# An antibody Fv against a Streptomyces DUF6907 protein

The starting design is an antibody Fv that meets its target, a DUF6907 domain-containing protein from Streptomyces, mainly through the heavy chain (HC), with the light chain (LC) at the edges. All structures and outcomes here are computed predictions, and none comes from an assay.

Target: MTIIDRLPQIASDAPVPYTVTDAGNRAADLPAIQPGYRLVPALIGTRSAHQLAYIECANWCTEDHTEYPYMLDDIAHQGDEAHVSVPSFDNAFGVAHCLNARLYSDPASSDPRMRAAHILADDDTPLQAHLTEEMADQLADDFAAFAAHLRRLARSARLANQTAGGAE

Starting design: VH: EVQLVESGGGLVQPGRSLTLSCGASGFTFSRKYMHWVRQAPGKGLEWVSGIHPSGDPIGYADSVKGRFIISRDNAKNSLYLHMRSLTAEDTALYYCAKSFRFKGRSRYTLLYWGQGTLVTVSS VL: QSVLTQPPSVSAAPGQKVAISCSGSTSNIGKYGVSWYQQFPGTAPKLLLYDNKKRLSGIPDRFSGSKSGTSATLGITGLQTGDEAVYFCSTWDSSLYASLFGGGTKLTVL

The two are predicted to dock like this:
Amino acid sequence: MTIIDRLPQIASDAPVPYTVTDAGNRAADLPAIQPGYRLVPALIGTRSAHQLAYIECANWCTEDHTEYPYMLDDIAHQGDEAHVSVPSFDNAFGVAHCLNARLYSDPASSDPRMRAAHILADDDTPLQAHLTEEMADQLADDFAAFAAHLRRLARSARLANQTAGGAE
Amino acid sequence: EVQLVESGGGLVQPGRSLTLSCGASGFTFSRKYMHWVRQAPGKGLEWVSGIHPSGDPIGYADSVKGRFIISRDNAKNSLYLHMRSLTAEDTALYYCAKSFRFKGRSRYTLLYWGQGTLVTVSS
Amino acid sequence: QSVLTQPPSVSAAPGQKVAISCSGSTSNIGKYGVSWYQQFPGTAPKLLLYDNKKRLSGIPDRFSGSKSGTSATLGITGLQTGDEAVYFCSTWDSSLYASLFGGGTKLTVL
């Protein structure tokens, strides 16, 4: 016997997160899975009162939902993180700044933009930015322009140092 | 079960170097931010440094900048702190800690801690 | 030398309530979420609260958190002798570019 437990409906047009407790071990009893999703194991509940259950998880999600117990409405999905660091030579330590980005969704959110797959970007602080695919494309164009300018700055610095060290 | 086990502490003379290790298990180490936090005897907690899953450091406390280097070896599930130019002010219990991310938030909220390894810097 | 200021100690009888303050600035508590940790003697810190007031799974609701301006507060009601510990606040600081801990508050339940 398959037991399905659903969150309350948040919006009439949104998929409702649910758990499956496979008491009968029958895959044929599962509900239709959203396209691009799979059922994965998860620890659902609190540290003192949780159980292993199955949840819908986006195919791009790399989170291990069995690492820590969450209430179902606290579960979010994340992909692998892309990362860029800014080095500094003057302290030999650490990264001056990081920029990170990954796919993200919060299926229990009341905001449809948060439920949809989108890009979560942050730096080495706790602040976050949520980007649509269009915003991420525009940011990528801006980074390309910035990268071209950074190369021009590197060339200018080389020329300046050659001029200072060399005779005309 | 998440486990973090620090090692490498001991008694060292001022000006010397020491490398701390933290062995990790029970989670996908290569995808987690890791941190060192220290506690001097009779004092509070001080964040020392953190490191991105890729191995890039995310920062250092001002008190250790220029002297300490954080690193990781994801193949060995190990976190390291290389400490140079030690002084008496570096005497502390050094904790390895794993970040907690709730809905993509906060890589500086520390859910799992080791039991610490004691470093004593004394003549 | 903690940037985040906590009282060194507080005390109350079993069953009573206490509030533990954590005072900071616009570069830390005024901008970022506050976490609270509990530490018993001889043990590692234990996360209680994060993002100002969210309880970690399994923490009883008699532990609460709040933030106003550049100050945060940990509230504990229904005190038990098992609550005796040192409590630390923590948050990020944009000026220091570092994670910070408060100096810690020792709670005594008499």

Numbering is sequential along each chain. Binder residues carry HC or LC, and all others belong to the target.

CDR-H1 faces the acidic loop around Glu67, and CDR-H2 lies on the strands bearing His83 and Asn100. CDR-H3 stretches from Tyr68 past Asp74 to Pro126. Each mutant is compared with the template, the best design so far.

## The light-chain edge and heavy-chain centre

What happens with LC K31R and LC K53S, in CDR-L1 and CDR-L2? Predicted affinity is higher, and this mutant becomes the template. Neither lysine has a steady partner, nor does the new serine, while LC Arg31 only grazes Thr125 and Pro126. Such faint contacts leave the gain unexplained.

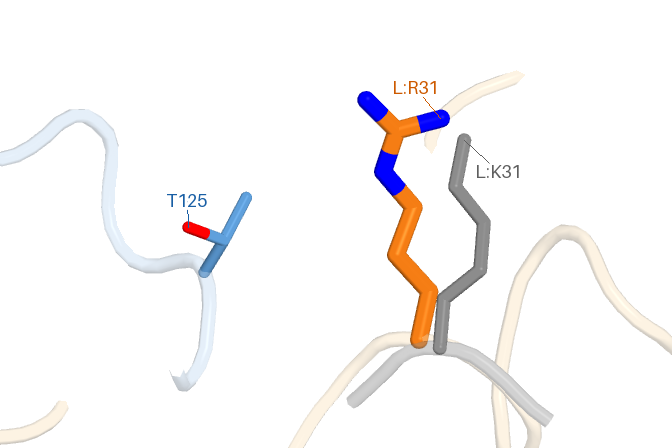
LC K31R near Thr125, with the old binder overlaid on the new pose, the old side chain gray, the new one orange and target residues blue. Each close-up shows one of several predicted models, with close polar atoms joined by dashes; the discussion ignores those that don't recur across predictions.

How do HC P53L, HC R101D and LC Y32F fare together? The calculation favors them, and all are kept. HC Arg101, in CDR-H3, forms salt bridges with Glu81, Asp122 and Asp124 but sits near the positive Arg102. Aspartate gives up those bridges and hydrogen-bonds to Gln78, so relief from repulsion may contribute. HC Leu53 brushes Glu81, and the ring at LC 32 shifts from Asp124 and Thr125 to Pro126 and Leu127.

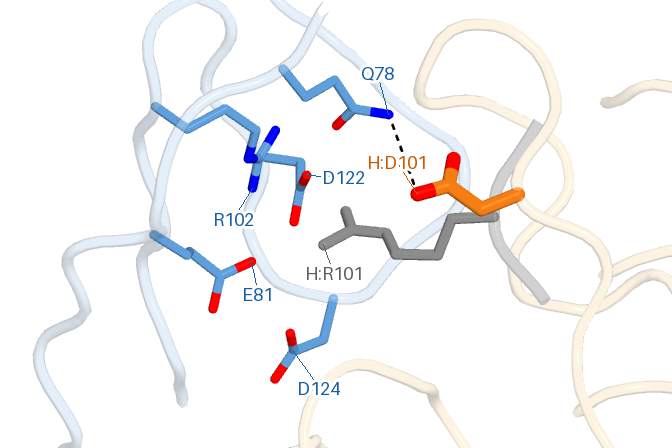
HC R101D with Gln78, Glu81, Arg102, Asp122 and Asp124.

What about HC H52Y and HC D56M in CDR-H2? Predicted binding is much weaker. HC His52 hydrogen-bonds to Glu81 and Asn100, whereas the larger tyrosine only packs against Cys98 and Asp124. Methionine keeps the aspartate's contact with Val95 but loses its bond to Ser85. These strands seem to reward well-placed polar groups.

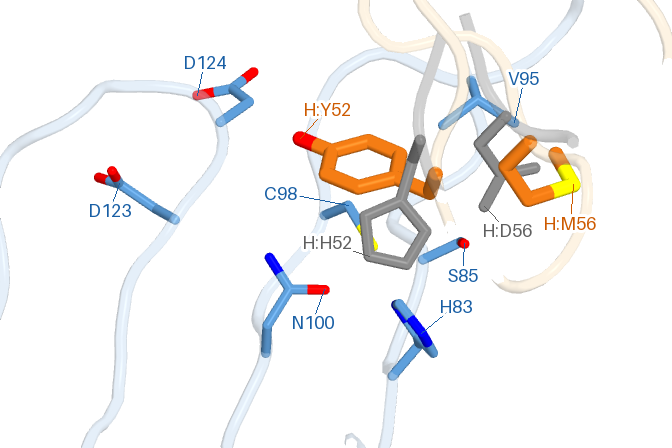
HC H52Y and HC D56M among His83, Ser85, Val95, Cys98, Asn100 and Asp124.

Where do the reversions HC L53P and HC D101R lead, alongside LC L56P? The mutant comes out behind in the prediction. Arginine regains bridges to Glu81 and Asp122, but also its proximity to Arg102, which fits the repulsion argument. The prolines could share the blame, since HC Pro53 has no steady partner and LC Pro56 loosens the leucine's packing on Tyr68.

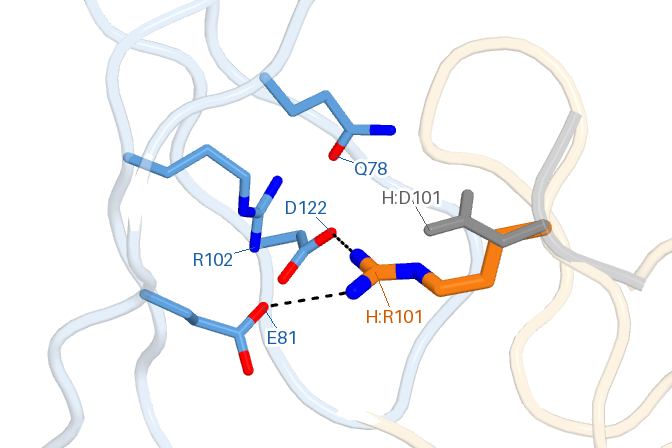
HC D101R with Gln78, Glu81, Arg102 and Asp122.

## CDR-H1 and CDR-H3

What follows from HC F27M, HC F102G and HC R107M? They are strongly disfavored by the calculation, which finds no reliable pose. In the template, HC Phe27 hardly reaches Glu67, HC Phe102 rests on Tyr70 and Asp74, and HC Arg107 pairs with Glu81 and Asp122. Losing both a ring and a charge from CDR-H3 is a plausible cause.

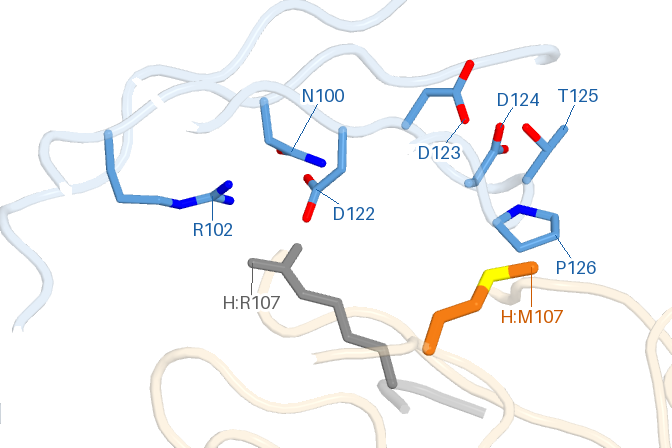
HC R107M near Arg102, Asp122 and Asp124.

How does the interface take HC T28D, HC G104T and HC Y108R? Predicted affinity is far lower, and the binder's placement is uncertain, so only the old contacts offer clues. HC Thr28 hydrogen-bonds to Glu67, which an aspartate might repel. HC Gly104 bonds to Gln128 through its backbone, and HC Tyr108 covers the loop from Asp124 to Pro126. Any of these could matter.

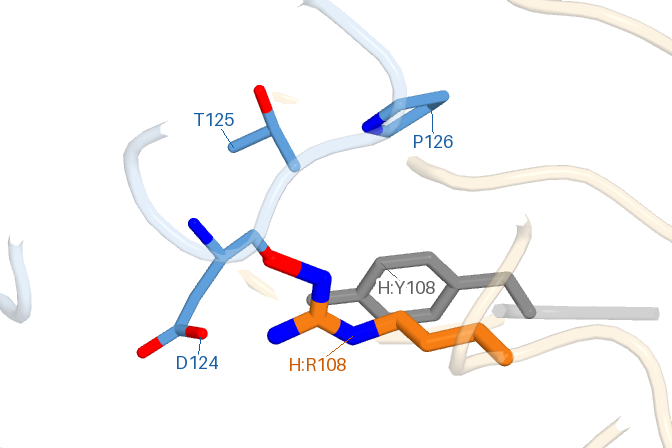
HC Y108R beside Asp124, Thr125 and Pro126.

What do HC F27N, HC Y33R and HC F100K bring? Together they are predicted to be harmful. HC Arg33 replaces the tyrosine's hydrogen bond and packing on Asp124 with bridges to Glu81 and Asp124, but approaches Arg102. HC Lys100 pairs with Glu63 and loses the phenylalanine's contact with Tyr68. HC Asn27 only skims Asp64, and neighbouring CDR-H1 bonds to Glu67 disappear. Extra salt bridges need not improve a design.

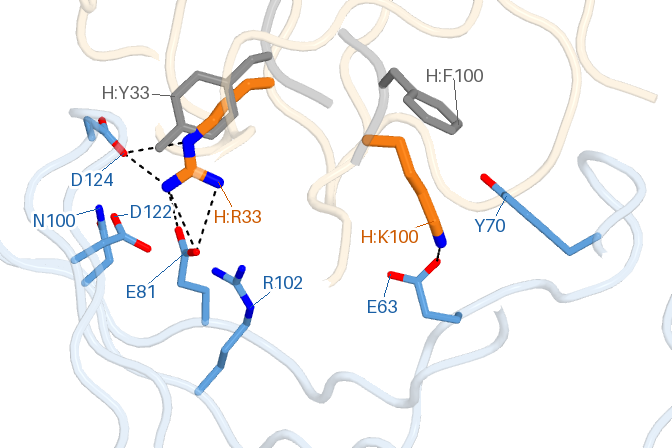
HC Y33R and HC F100K with Glu63, Tyr70, Glu81, Arg102 and Asp124.

And HC T28P with HC Y33T? This mutant falls far behind in the prediction, with no dependable pose. Proline lacks the hydroxyl and backbone NH that threonine can offer Glu67, and a threonine at HC 33 is probably too short to reach Asp124.

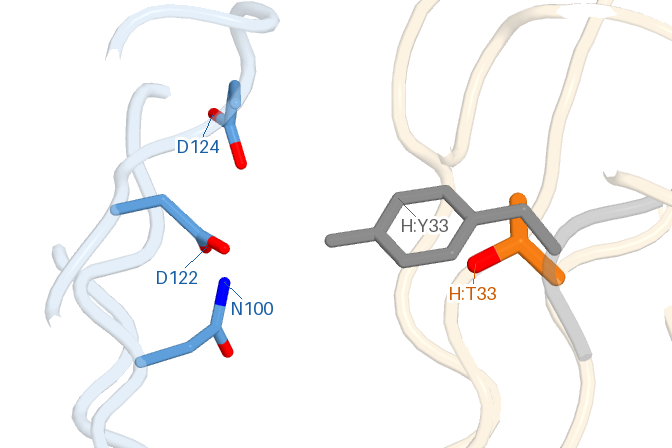
HC Y33T near Asn100, Asp122 and Asp124.

## CDR-H2 and the target's strands

What comes of HC D56R with LC Y97R? Predicted binding is stronger, giving a new template. HC Arg56 keeps the bond to Ser85, adds one to Asn100, lies against Cys98 and forms a salt bridge with Asp124. Its length and charge appear to let it link strands and acidic loop, with no close approach to Arg102. LC 97, in CDR-L3, moves from Thr125 to Val95 and may also contribute.

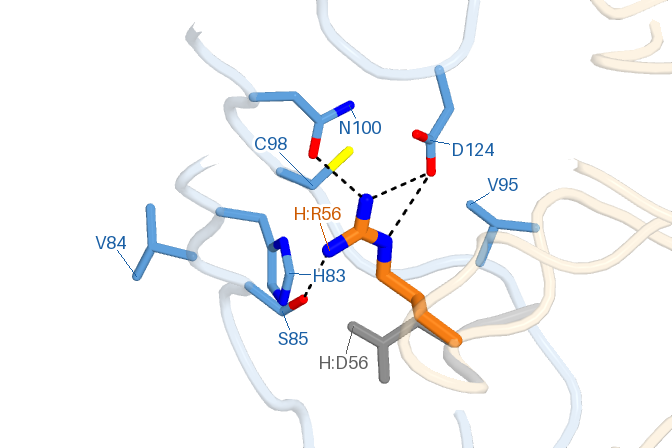
HC D56R with Ser85, Val95, Cys98, Asn100 and Asp124.

What if asparagines enter through HC R56N and HC K103N? Predicted affinity is much lower. HC Asn56 bonds to Ser85 and touches Val95, but misses Asn100 and Asp124. HC Asn103 bonds to the backbone of Asp74 and Ala76, yet loses the lysine's packing and its bridge to Asp106. Short, neutral side chains seem poor substitutes at these acidic sites.

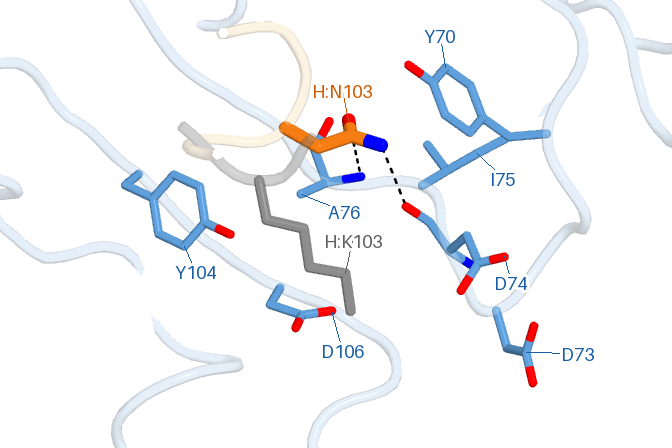
HC K103N among Asp73, Asp74, Ala76, Tyr104 and Asp106.

How do HC F27D, HC R56Y and LC F32Y compare? The calculation disfavors them heavily. HC Asp27 brings negative charge close to Asp64, and CDR-H1 contacts with Thr62 and Glu67 are disturbed. HC Tyr56 settles along Val95 to Cys98, abandoning Ser85, Asn100 and Asp124. LC Tyr32 keeps the phenylalanine's partners, so suspicion falls on the heavy chain.

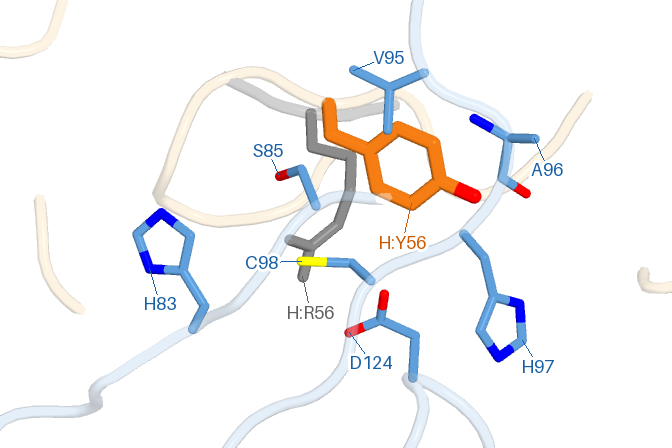
HC R56Y with Ser85, Val95, Ala96, His97, Cys98 and Asp124.

What is the effect of HC S54D with LC L56P? Predicted binding is far weaker. Aspartate loosens the serine's packing on His83, while LC 56 touches Tyr68 only lightly either way. HC Arg56 also loses Asn100, and HC Tyr33 and HC Ile58 stop packing on Asp124, suggesting a wider disturbance.

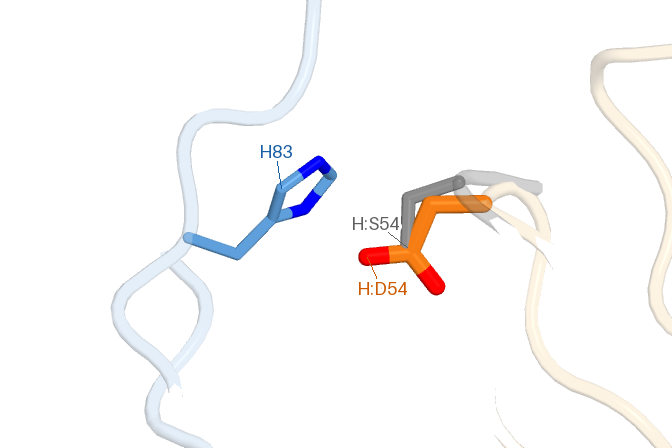
HC S54D beside His83.

## The Asp124 loop and the rim

What results from HC R107K and LC W92Y? The mutant comes out ahead in the prediction and becomes the template. Lysine gives up Glu81 but keeps the Asp122 bridge, packs along Asp122, Asp124 and Thr125, and bonds to the Thr125 backbone. Unlike arginine, it stays clear of Arg102, which may help. LC Tyr92 covers Thr125 and Pro126 as tryptophan does, though its share is unknown.

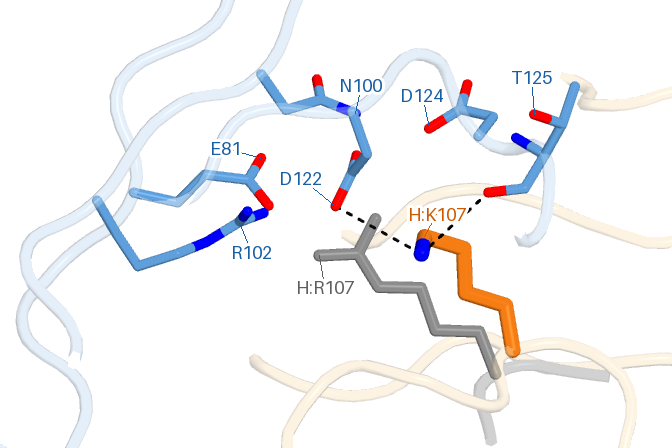
HC R107K with Glu81, Arg102, Asp122, Asp124 and Thr125.

How does HC R56Y fare when paired with HC Y33P? Predicted affinity is lower. HC Tyr56 rests on His83 and Val95 without the arginine's polar bonds, and HC Pro33 has no steady partner. Both positions let go of Asp124, the likely cost.

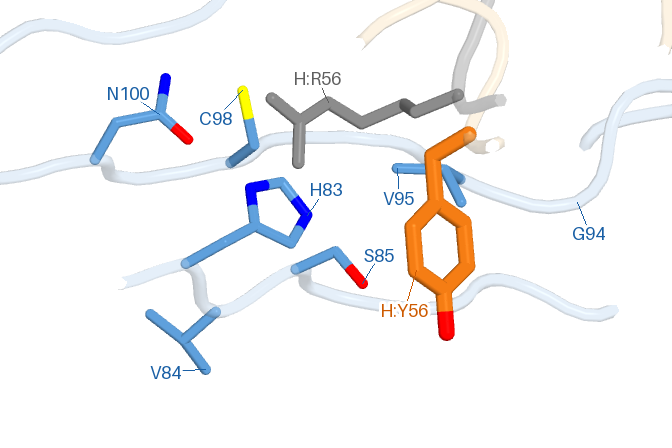
HC R56Y with His83, Ser85, Val95, Cys98 and Asn100.

What about HC F102L and HC G104S in CDR-H3? The pair is predicted to be harmful. Leucine keeps Asp74 and adds Tyr70, while serine bonds to Gln78 in place of glycine's backbone bond to Gln128. Since threonine here also belongs to a disfavored mutant, the loop may need glycine's flexibility.

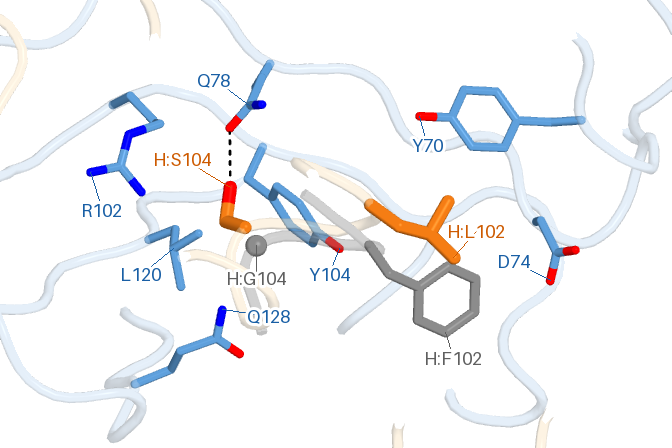
HC F102L and HC G104S with Tyr70, Asp74, Gln78 and Gln128.

What do HC Y112W and LC S57N do? Predicted binding is about unchanged, and the template stays. Tryptophan packs on Arg47 and Tyr68, where tyrosine only brushes Tyr68. LC Asn57 keeps Thr46 but trades the serine's bonds to Arg47 and Tyr68 for the Gly45 backbone and contact with Met71. Gains and losses may cancel.

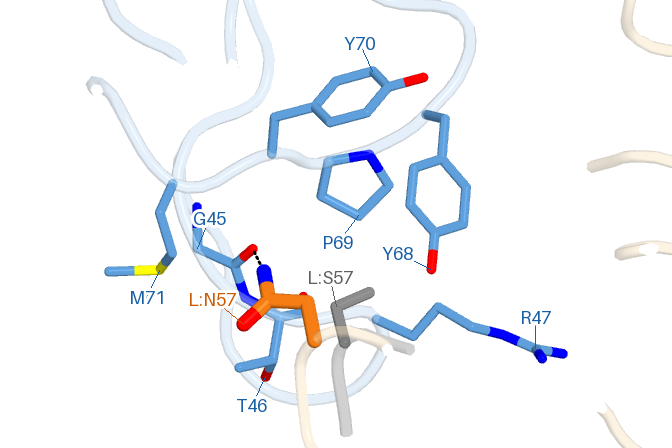
LC S57N with Gly45, Thr46, Arg47, Tyr68 and Met71.

## The whole interface

The best design carries HC P53L, D56R, R101D and R107K, plus LC K31R, Y32F, K53S, W92Y and Y97R. Its predicted binding is far stronger than the starting design's, and its interface is modelled with confidence.

Final design: VH: EVQLVESGGGLVQPGRSLTLSCGASGFTFSRKYMHWVRQAPGKGLEWVSGIHLSGRPIGYADSVKGRFIISRDNAKNSLYLHMRSLTAEDTALYYCAKSFDFKGRSKYTLLYWGQGTLVTVSS VL: QSVLTQPPSVSAAPGQKVAISCSGSTSNIGRFGVSWYQQFPGTAPKLLLYDNSKRLSGIPDRFSGSKSGTSATLGITGLQTGDEAVYFCSTYDSSLRASLFGGGTKLTVL

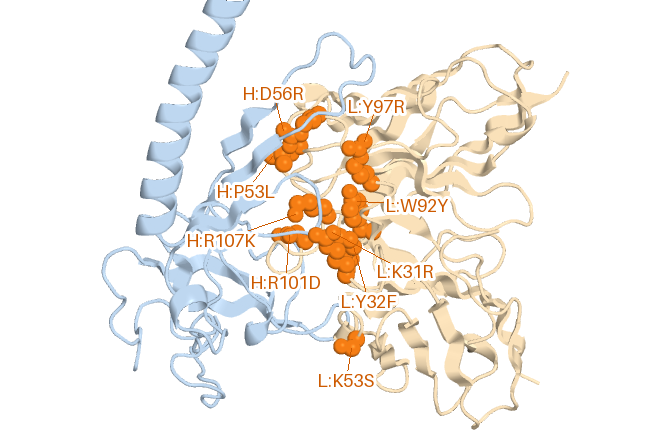
The final complex, target pale blue and binder pale orange, with side chains that differ from the start as orange spheres.

Mutations came in groups, so each position's role is an inference. The predictions favor long, positive side chains at particular acids: HC Arg56 at Asp124, HC Lys103 at Asp106 and HC Lys107 at Asp122. They favor hydrogen bonds from HC Thr28 to Glu67, HC Tyr33 to Asp124, HC His52 to Glu81 and Asn100, and HC Asp101 to Gln78. Rings suit HC 100 against Tyr68 and Tyr70, HC 102 against Asp74, and HC 108, LC 32 and LC 92 around Pro126, while HC 54 and HC 104 appear best kept small.

The predictions argue against arginine crowding Arg102, added acids in CDR-H1, proline at contacting positions, and trading CDR-H2's polar bonds for bulk.